# Designing a minibinder for RimP

An isoleucine on a helix of RimP, a ribosome maturation factor from Bacteroidales, is surrounded by side chains from a helix, a loop and a strand of the 63-residue starting binder. Every structure and binding outcome here is a model's prediction, and none is a measurement.

Target: MINREDMKKCAEQVLAGTGRLFLVDIEISKDNNIDITIESDKDSVTIDDCIWLSGVIGERFDRDMEDYELTVGSAGLDSPFKVPGQYAKAVGSMVEVKLKGGKKITGKLLQADEDGITLDYERLESAEGKKRKIRTEVTEKFGFETVNSVKYHISFE

Starting binder: NLIEKIKKAYEEFKKELKKKNLKLVEEIPLKGGYLYIYELPLRYNKKGKPIDTVRQEVFEIKQ

The two are predicted to dock like this:
Amino acid sequence: MINREDMKKCAEQVLAGTGRLFLVDIEISKDNNIDITIESDKDSVTIDDCIWLSGVIGERFDRDMEDYELTVGSAGLDSPFKVPGQYAKAVGSMVEVKLKGGKKITGKLLQADEDGITLDYERLESAEGKKRKIRTEVTEKFGFETVNSVKYHISFE
Amino acid sequence: NLIEKIKKAYEEFKKELKKKNLKLVEEIPLKGGYLYIYELPLRYNKKGKPIDTVRQEVFEIKQ
């Protein structure tokens, strides 16, 4: 059986050496069907990046010793973020945040750190002495313990 | 901005599509466009099954 932590550590080290690529996820089934997802910190992952990583994994994890099937791919735009590098890349972009409890917030990601995210978004608030609510721009930090998921918000308007 | 980055990625991907034998395996309609999933098999076992595959997702914005 392929050791998940060995392959994860290998992939992380090799990708870090590129100065631009990082590991998003690695899934290994009971049948040794391996799915590795990578991302680039500034630009897009190319097909050649994935071909290269597939070759490196094949050299270090010999199929003659233990057989496996390998898929290497890029992270999708419609996928929730999984690792700090994805949050870092998204700083300055619009994101959708799904809070625990089901509330959804769309806003600009200003910062992400190990504790949470800082969002700039609009909220409807009651002005004192007024019947109507007004749109107020709010900057707020959400601890990861309150966040269910974060992904890109693609605006078409 | 993000929309311009998505459009640029799609145009660059189309150039790669011309150079490689990528196979479209899934087309997912989403709000404002289509998500395409392409695969490129790299190596096959003796039974002709792919054992190394590259997967790439690309988004085409539709007006």

That isoleucine is RimP's Ile47. Beside it, the binder's third strand forms backbone hydrogen bonds with the target's Leu70, Val72 and Ser74. Target residues Arg63 and Glu69 lie at one end of this pairing, and a hydrophobic patch of Leu77, Ile154 and Phe156 lies at the other. Each round makes substitutions in the baseline, the best binder so far, and is compared with it.

## The two ends of the paired strand

Round 1 puts leucine in place of Ala9 and tryptophan in place of Phe59, and predicted binding holds steady. Leu9, like the alanine, only grazes RimP's Ser44. The larger ring at 59 keeps the target's Phe156 but trades Leu77 for Ile154, so the extra bulk appears only to shift the packing. Neither substitution is kept.

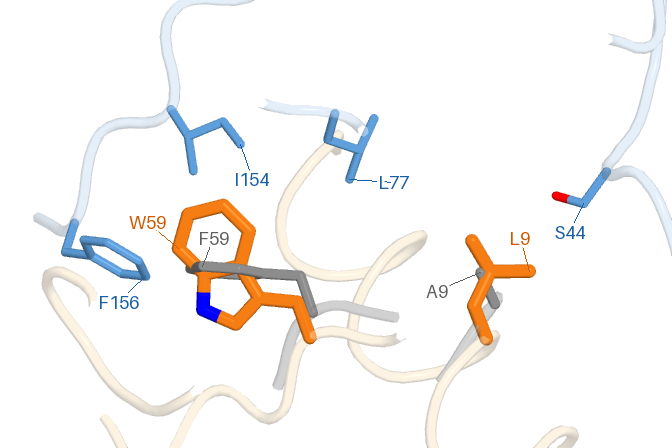
Tryptophan in place of Phe59 and leucine in place of Ala9 near RimP's Ser44, Leu77, Ile154 and Phe156, with old side chains gray, new ones orange and target residues blue. These views use one predicted model apiece and draw its polar contacts as dashes; the text counts only contacts that most of the models share.

In round 2, tyrosine in place of Lys49 leaves predicted binding about the same. The lysine forms a salt bridge with RimP's Glu69, while the tyrosine finds no lasting partner. This loop charge pair seems to be worth little, and the baseline stands.

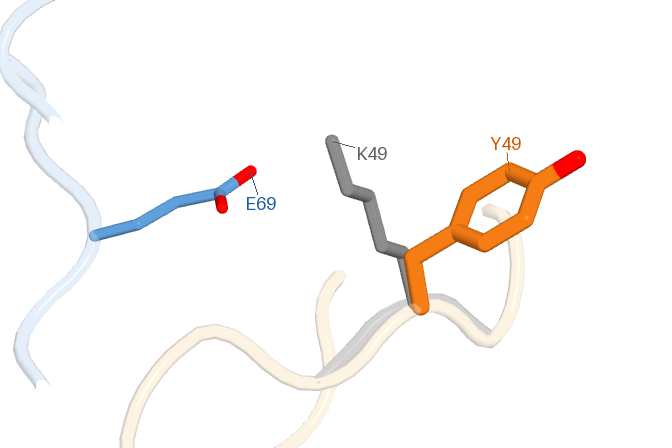
Tyrosine in place of Lys49, with RimP's Glu69.

Threonine in place of Asp52, in round 3, is predicted to boost binding and joins the baseline. A hydrogen bond replaces the salt bridge to RimP's Arg63, and the binder's Ile51 gains packing against the target's Glu69. Threonine's branched side chain favors strands more than aspartate does, which may help this segment pair with the target.

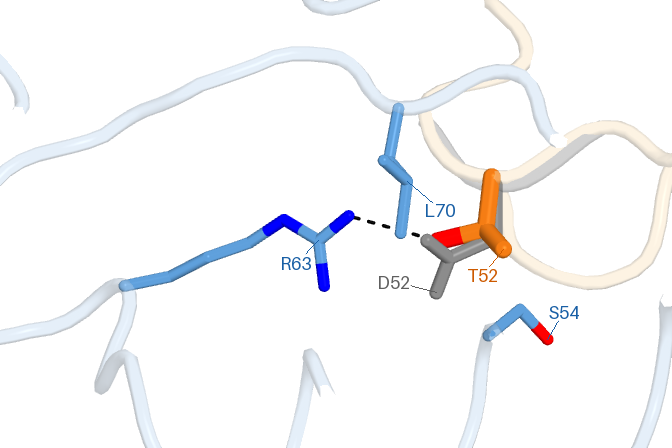
Threonine in place of Asp52, with RimP's Ser54, Arg63 and Leu70.

## The target helix and the edges of the site

Round 4 combines isoleucine in place of Leu2 with phenylalanine in place of Leu40, a pair predicted to diminish binding. Position 2 still rests on RimP's Tyr152. Phe40 presses on the target's Ile51, which the leucine only brushed, but the binder loses its packing on Glu69 and the hydrogen bond from its Glu16 to the backbone of RimP's Ile47. The ring may displace its neighbors, though either substitution could be responsible. Both are dropped.

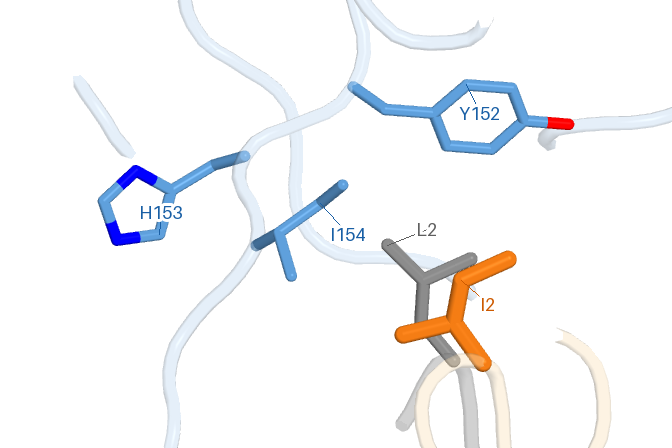
Isoleucine in place of Leu2, with RimP's Tyr152, His153 and Ile154.

With methionine in place of Glu16 and tryptophan in place of Gly32, round 5 brings no clear change in predicted binding. Met16 stays on RimP's Ile47 but gives up the backbone hydrogen bond and the contact with Thr46. Trp32 covers the target's Ile154 and Phe156, where glycine offered almost nothing. Gain and loss may cancel, and the baseline stays.

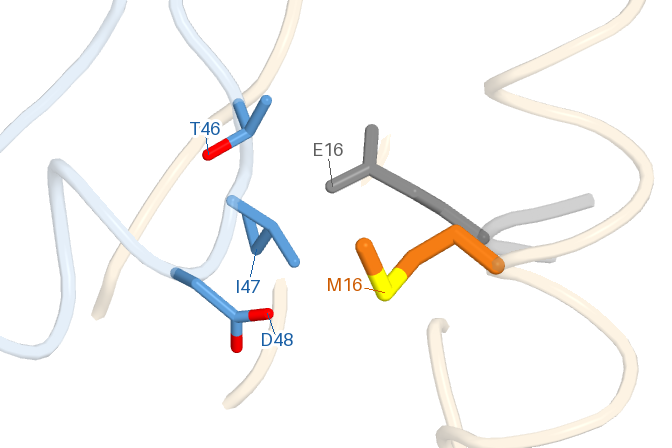
Methionine in place of Glu16, with RimP's Thr46, Ile47 and Asp48.

Round 6 tries isoleucine in place of Leu22 and glutamine in place of the binder's Ile51, which together are predicted to diminish binding. Ile22 no longer holds RimP's Ile47. Gln51 preserves the backbone bonds to the target's Arg63 and Leu70 but loses the packing on Glu69. Either loss of nonpolar contact could matter, and the pair is discarded.

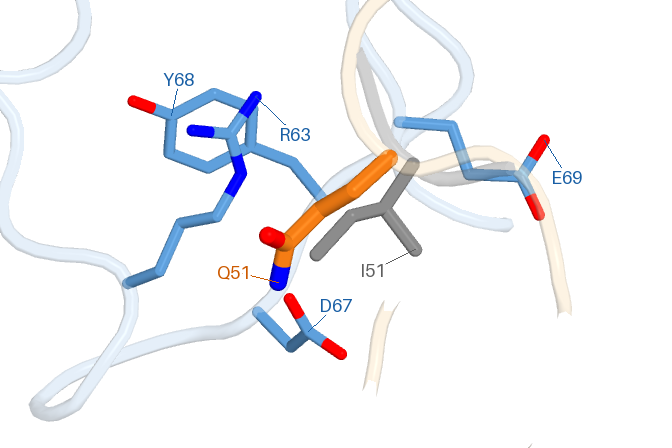
Glutamine in place of Ile51, with RimP's Arg63, Asp67, Tyr68 and Glu69.

Isoleucine in place of Lys49 and tryptophan in place of Val54, in round 7, are predicted to diminish binding sharply, and neither is kept. The model cannot place this binder reliably, so its new contacts are unknown. Val54 normally nestles against RimP's Ile47, Cys50 and Ile51, where a tryptophan plausibly has no room.

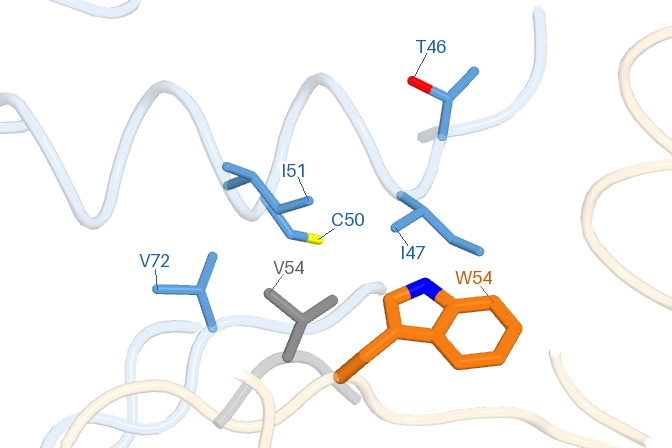
Tryptophan in place of Val54, with RimP's Thr46, Ile47, Cys50, Ile51 and Val72.

In round 8, leucine in place of Lys49 has little effect on predicted binding and is not adopted. The salt bridge to RimP's Glu69 again disappears without a replacement. Since this position tolerates both tyrosine and leucine, the tryptophan is the likelier cause of the drop in round 7.

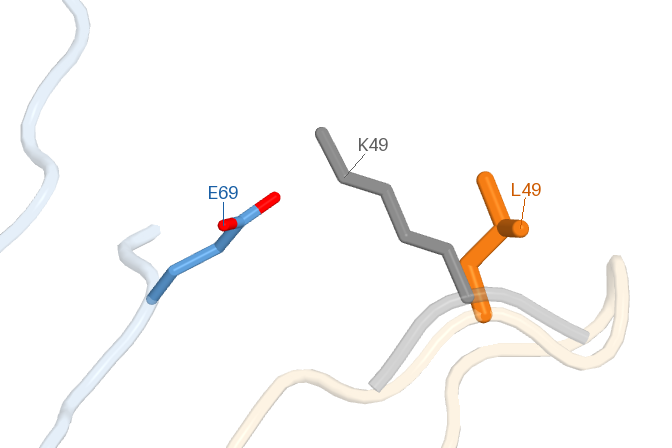
Leucine in place of Lys49, with RimP's Glu69.

## The hydrophobic surfaces beside the strand

Round 9 brings methionine in place of Gly32 and phenylalanine in place of Leu42, and predicted binding stays level. Met32 lies across RimP's Ile154, Ser155 and Phe156, and Phe42 takes over the leucine's contact with the target's Ile51. Packing on RimP's Glu69 is lost. As in round 5, added coverage from position 32 comes with no net gain, and the baseline is unchanged.

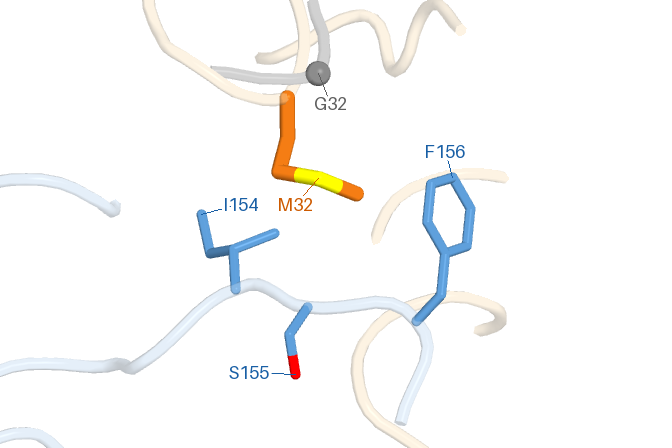
Methionine in place of Gly32, with RimP's Ile154, Ser155 and Phe156.

Leucine in place of Ala9 and tyrosine in place of Leu40 make up round 10, which is predicted to diminish binding and is set aside. Leu9 now meets RimP's Ser44, and Tyr40 leans on its Ile47 and Ile51. Yet the same contacts vanish as in round 4, including the hydrogen bond from binder Glu16. An aromatic ring at 40 is the shared feature, suggesting crowding, although it is never tested alone.

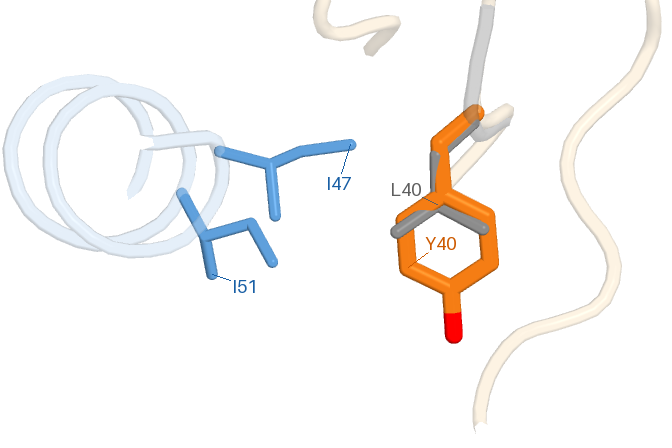
Tyrosine in place of Leu40, with RimP's Ile47 and Ile51.

Round 11, with leucine in place of Ile6 and glutamate in place of Lys18, leaves predicted binding much as it was. Leu6 covers RimP's Leu77 and Ile154 just as the isoleucine does, and position 18 has no stable target contact with either charge. Neither is carried forward.

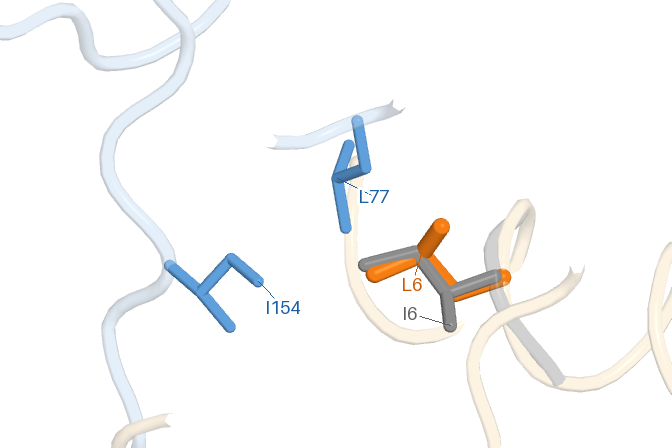
Leucine in place of Ile6, with RimP's Leu77 and Ile154.

## Polar contacts along the strand and helix

In round 12, aspartate in place of Thr52 and valine in place of Gln56 make no clear difference to predicted binding, so the baseline stands. Asp52 restores the salt bridge to RimP's Arg63. Val56 still touches the target's Ile47 but cannot hydrogen bond to the backbone of Val45 as the glutamine does. Reversing round 3 might be expected to cost something, and the contacts do not explain why it does not.

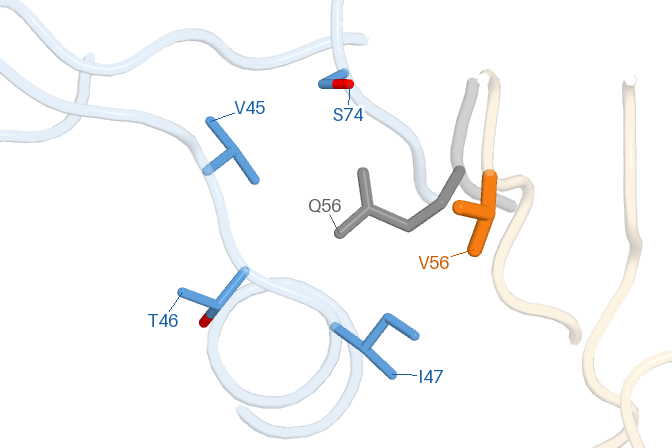
Valine in place of Gln56, with RimP's Val45, Thr46, Ile47 and Ser74.

Round 13 introduces lysine in place of Ile3 and asparagine in place of Glu57. The pair is predicted to boost binding and enters the baseline. Lys3 keeps the contact with RimP's Phe156. Where the glutamate only rested on the target's Gly76, Asn57 also packs against Ala75 and hydrogen bonds with Ser74, including its backbone. A short neutral amide may fasten this end of the strand better, but its share of the gain is not isolated.

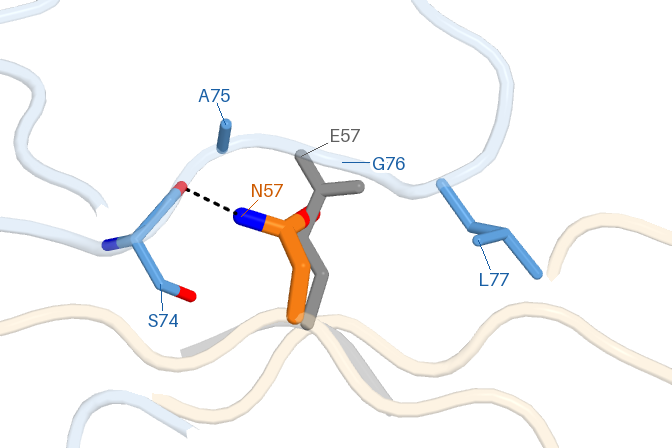
Asparagine in place of Glu57, with RimP's Ser74, Ala75, Gly76 and Leu77.

Leucine in place of Ile6 and tyrosine in place of Lys20, in round 14, are predicted to boost binding, and both are kept. Position 6 stays on RimP's Leu77 and Phe156. Tyr20 exchanges the salt bridge with the target's Asp48 for a hydrogen bond and spreads across Ile47, Asp48 and Ile51. A ring tipped with a hydroxyl suits this mix of nonpolar and acidic surface. It probably drives the gain, since Leu6 brought no evident benefit in round 11, though the two change together here.

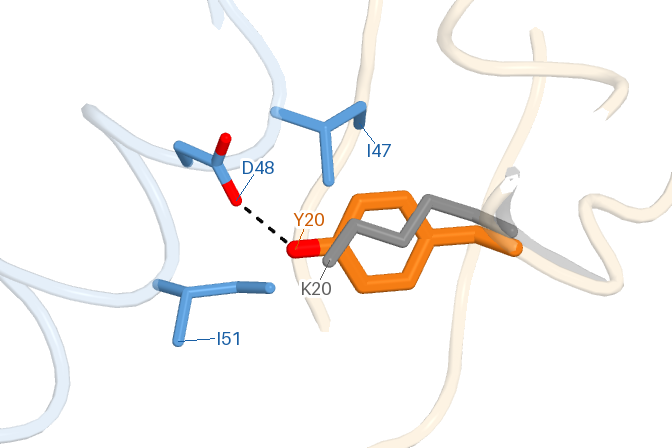
Tyrosine in place of Lys20, with RimP's Ile47, Asp48 and Ile51.

Predicted binding is essentially unchanged in round 15 by methionine in place of Gln56. Hydrogen bonds to RimP's Val45 and Ser74 give way to packing across its Val45, Thr46 and Ile47. The trade seems even, and the glutamine stays.

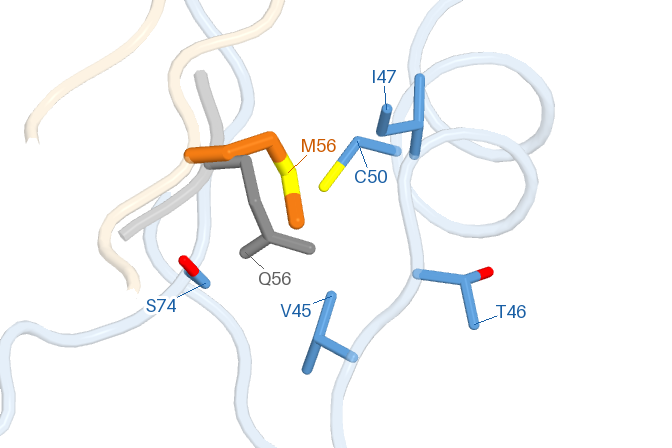
Methionine in place of Gln56, with RimP's Val45, Thr46, Ile47, Cys50 and Ser74.

Round 16 puts isoleucine in place of Arg43, with no appreciable effect on predicted binding. It removes a positive charge close to RimP's Arg63 and leaves only a glancing contact. Any repulsion there appears minor, and the arginine is retained.

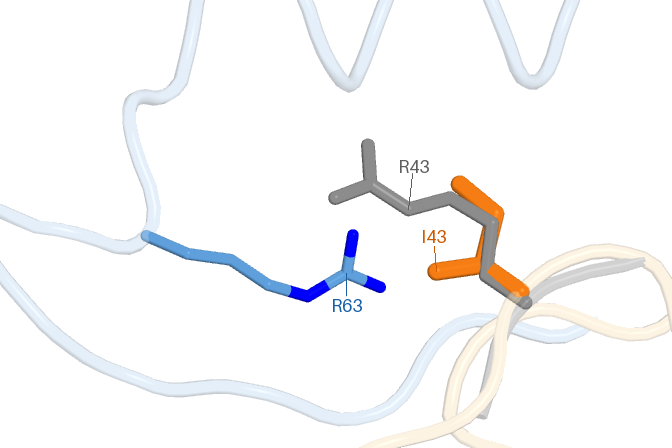
Isoleucine in place of Arg43, with RimP's Arg63.

## The whole interface

The best design is the baseline from round 14, carrying Lys3, Leu6, Tyr20, Thr52 and Asn57. Together these are predicted to boost binding greatly over the start, with a confidently modelled interface.

Final binder: NLKEKLKKAYEEFKKELKKYNLKLVEEIPLKGGYLYIYELPLRYNKKGKPITTVRQNVFEIKQ

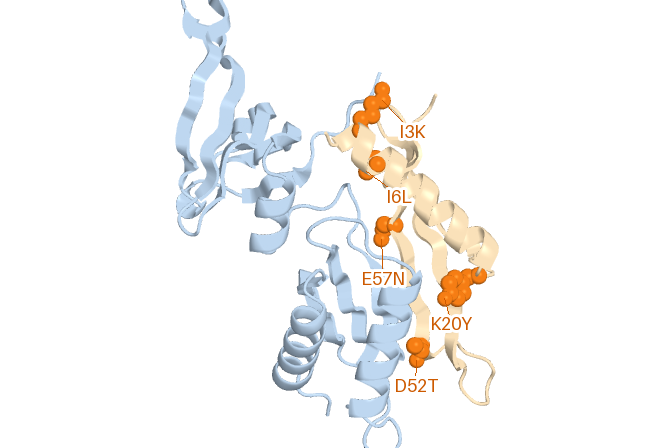
The final complex, with RimP pale blue, the binder pale orange and side chains that differ from the start as orange spheres.

The predictions favor a binder strand that pairs with RimP's Leu70 to Ser74. Along it, they favor threonine at 52 beside the target's Arg63, compact valine at 54 against the target helix, and a short amide at 57 near Ser74. Binder Arg55 pairs with RimP's Asp35 but is never varied.

Around the target's Ile47, the favored binder residues are leucine at 22 and tyrosine at 20, whose hydroxyl reaches Asp48. Nonpolar side chains at binder positions 6, 59 and 61 cover the patch around RimP's Phe156, where added bulk shows no clear benefit. Binder positions 43, 49 and 56 tolerate different chemistry.

The predictions argue against aromatic rings at binder position 40, tryptophan at 54, and isoleucine at 22 with glutamine at 51, although each of these cautions comes from paired substitutions.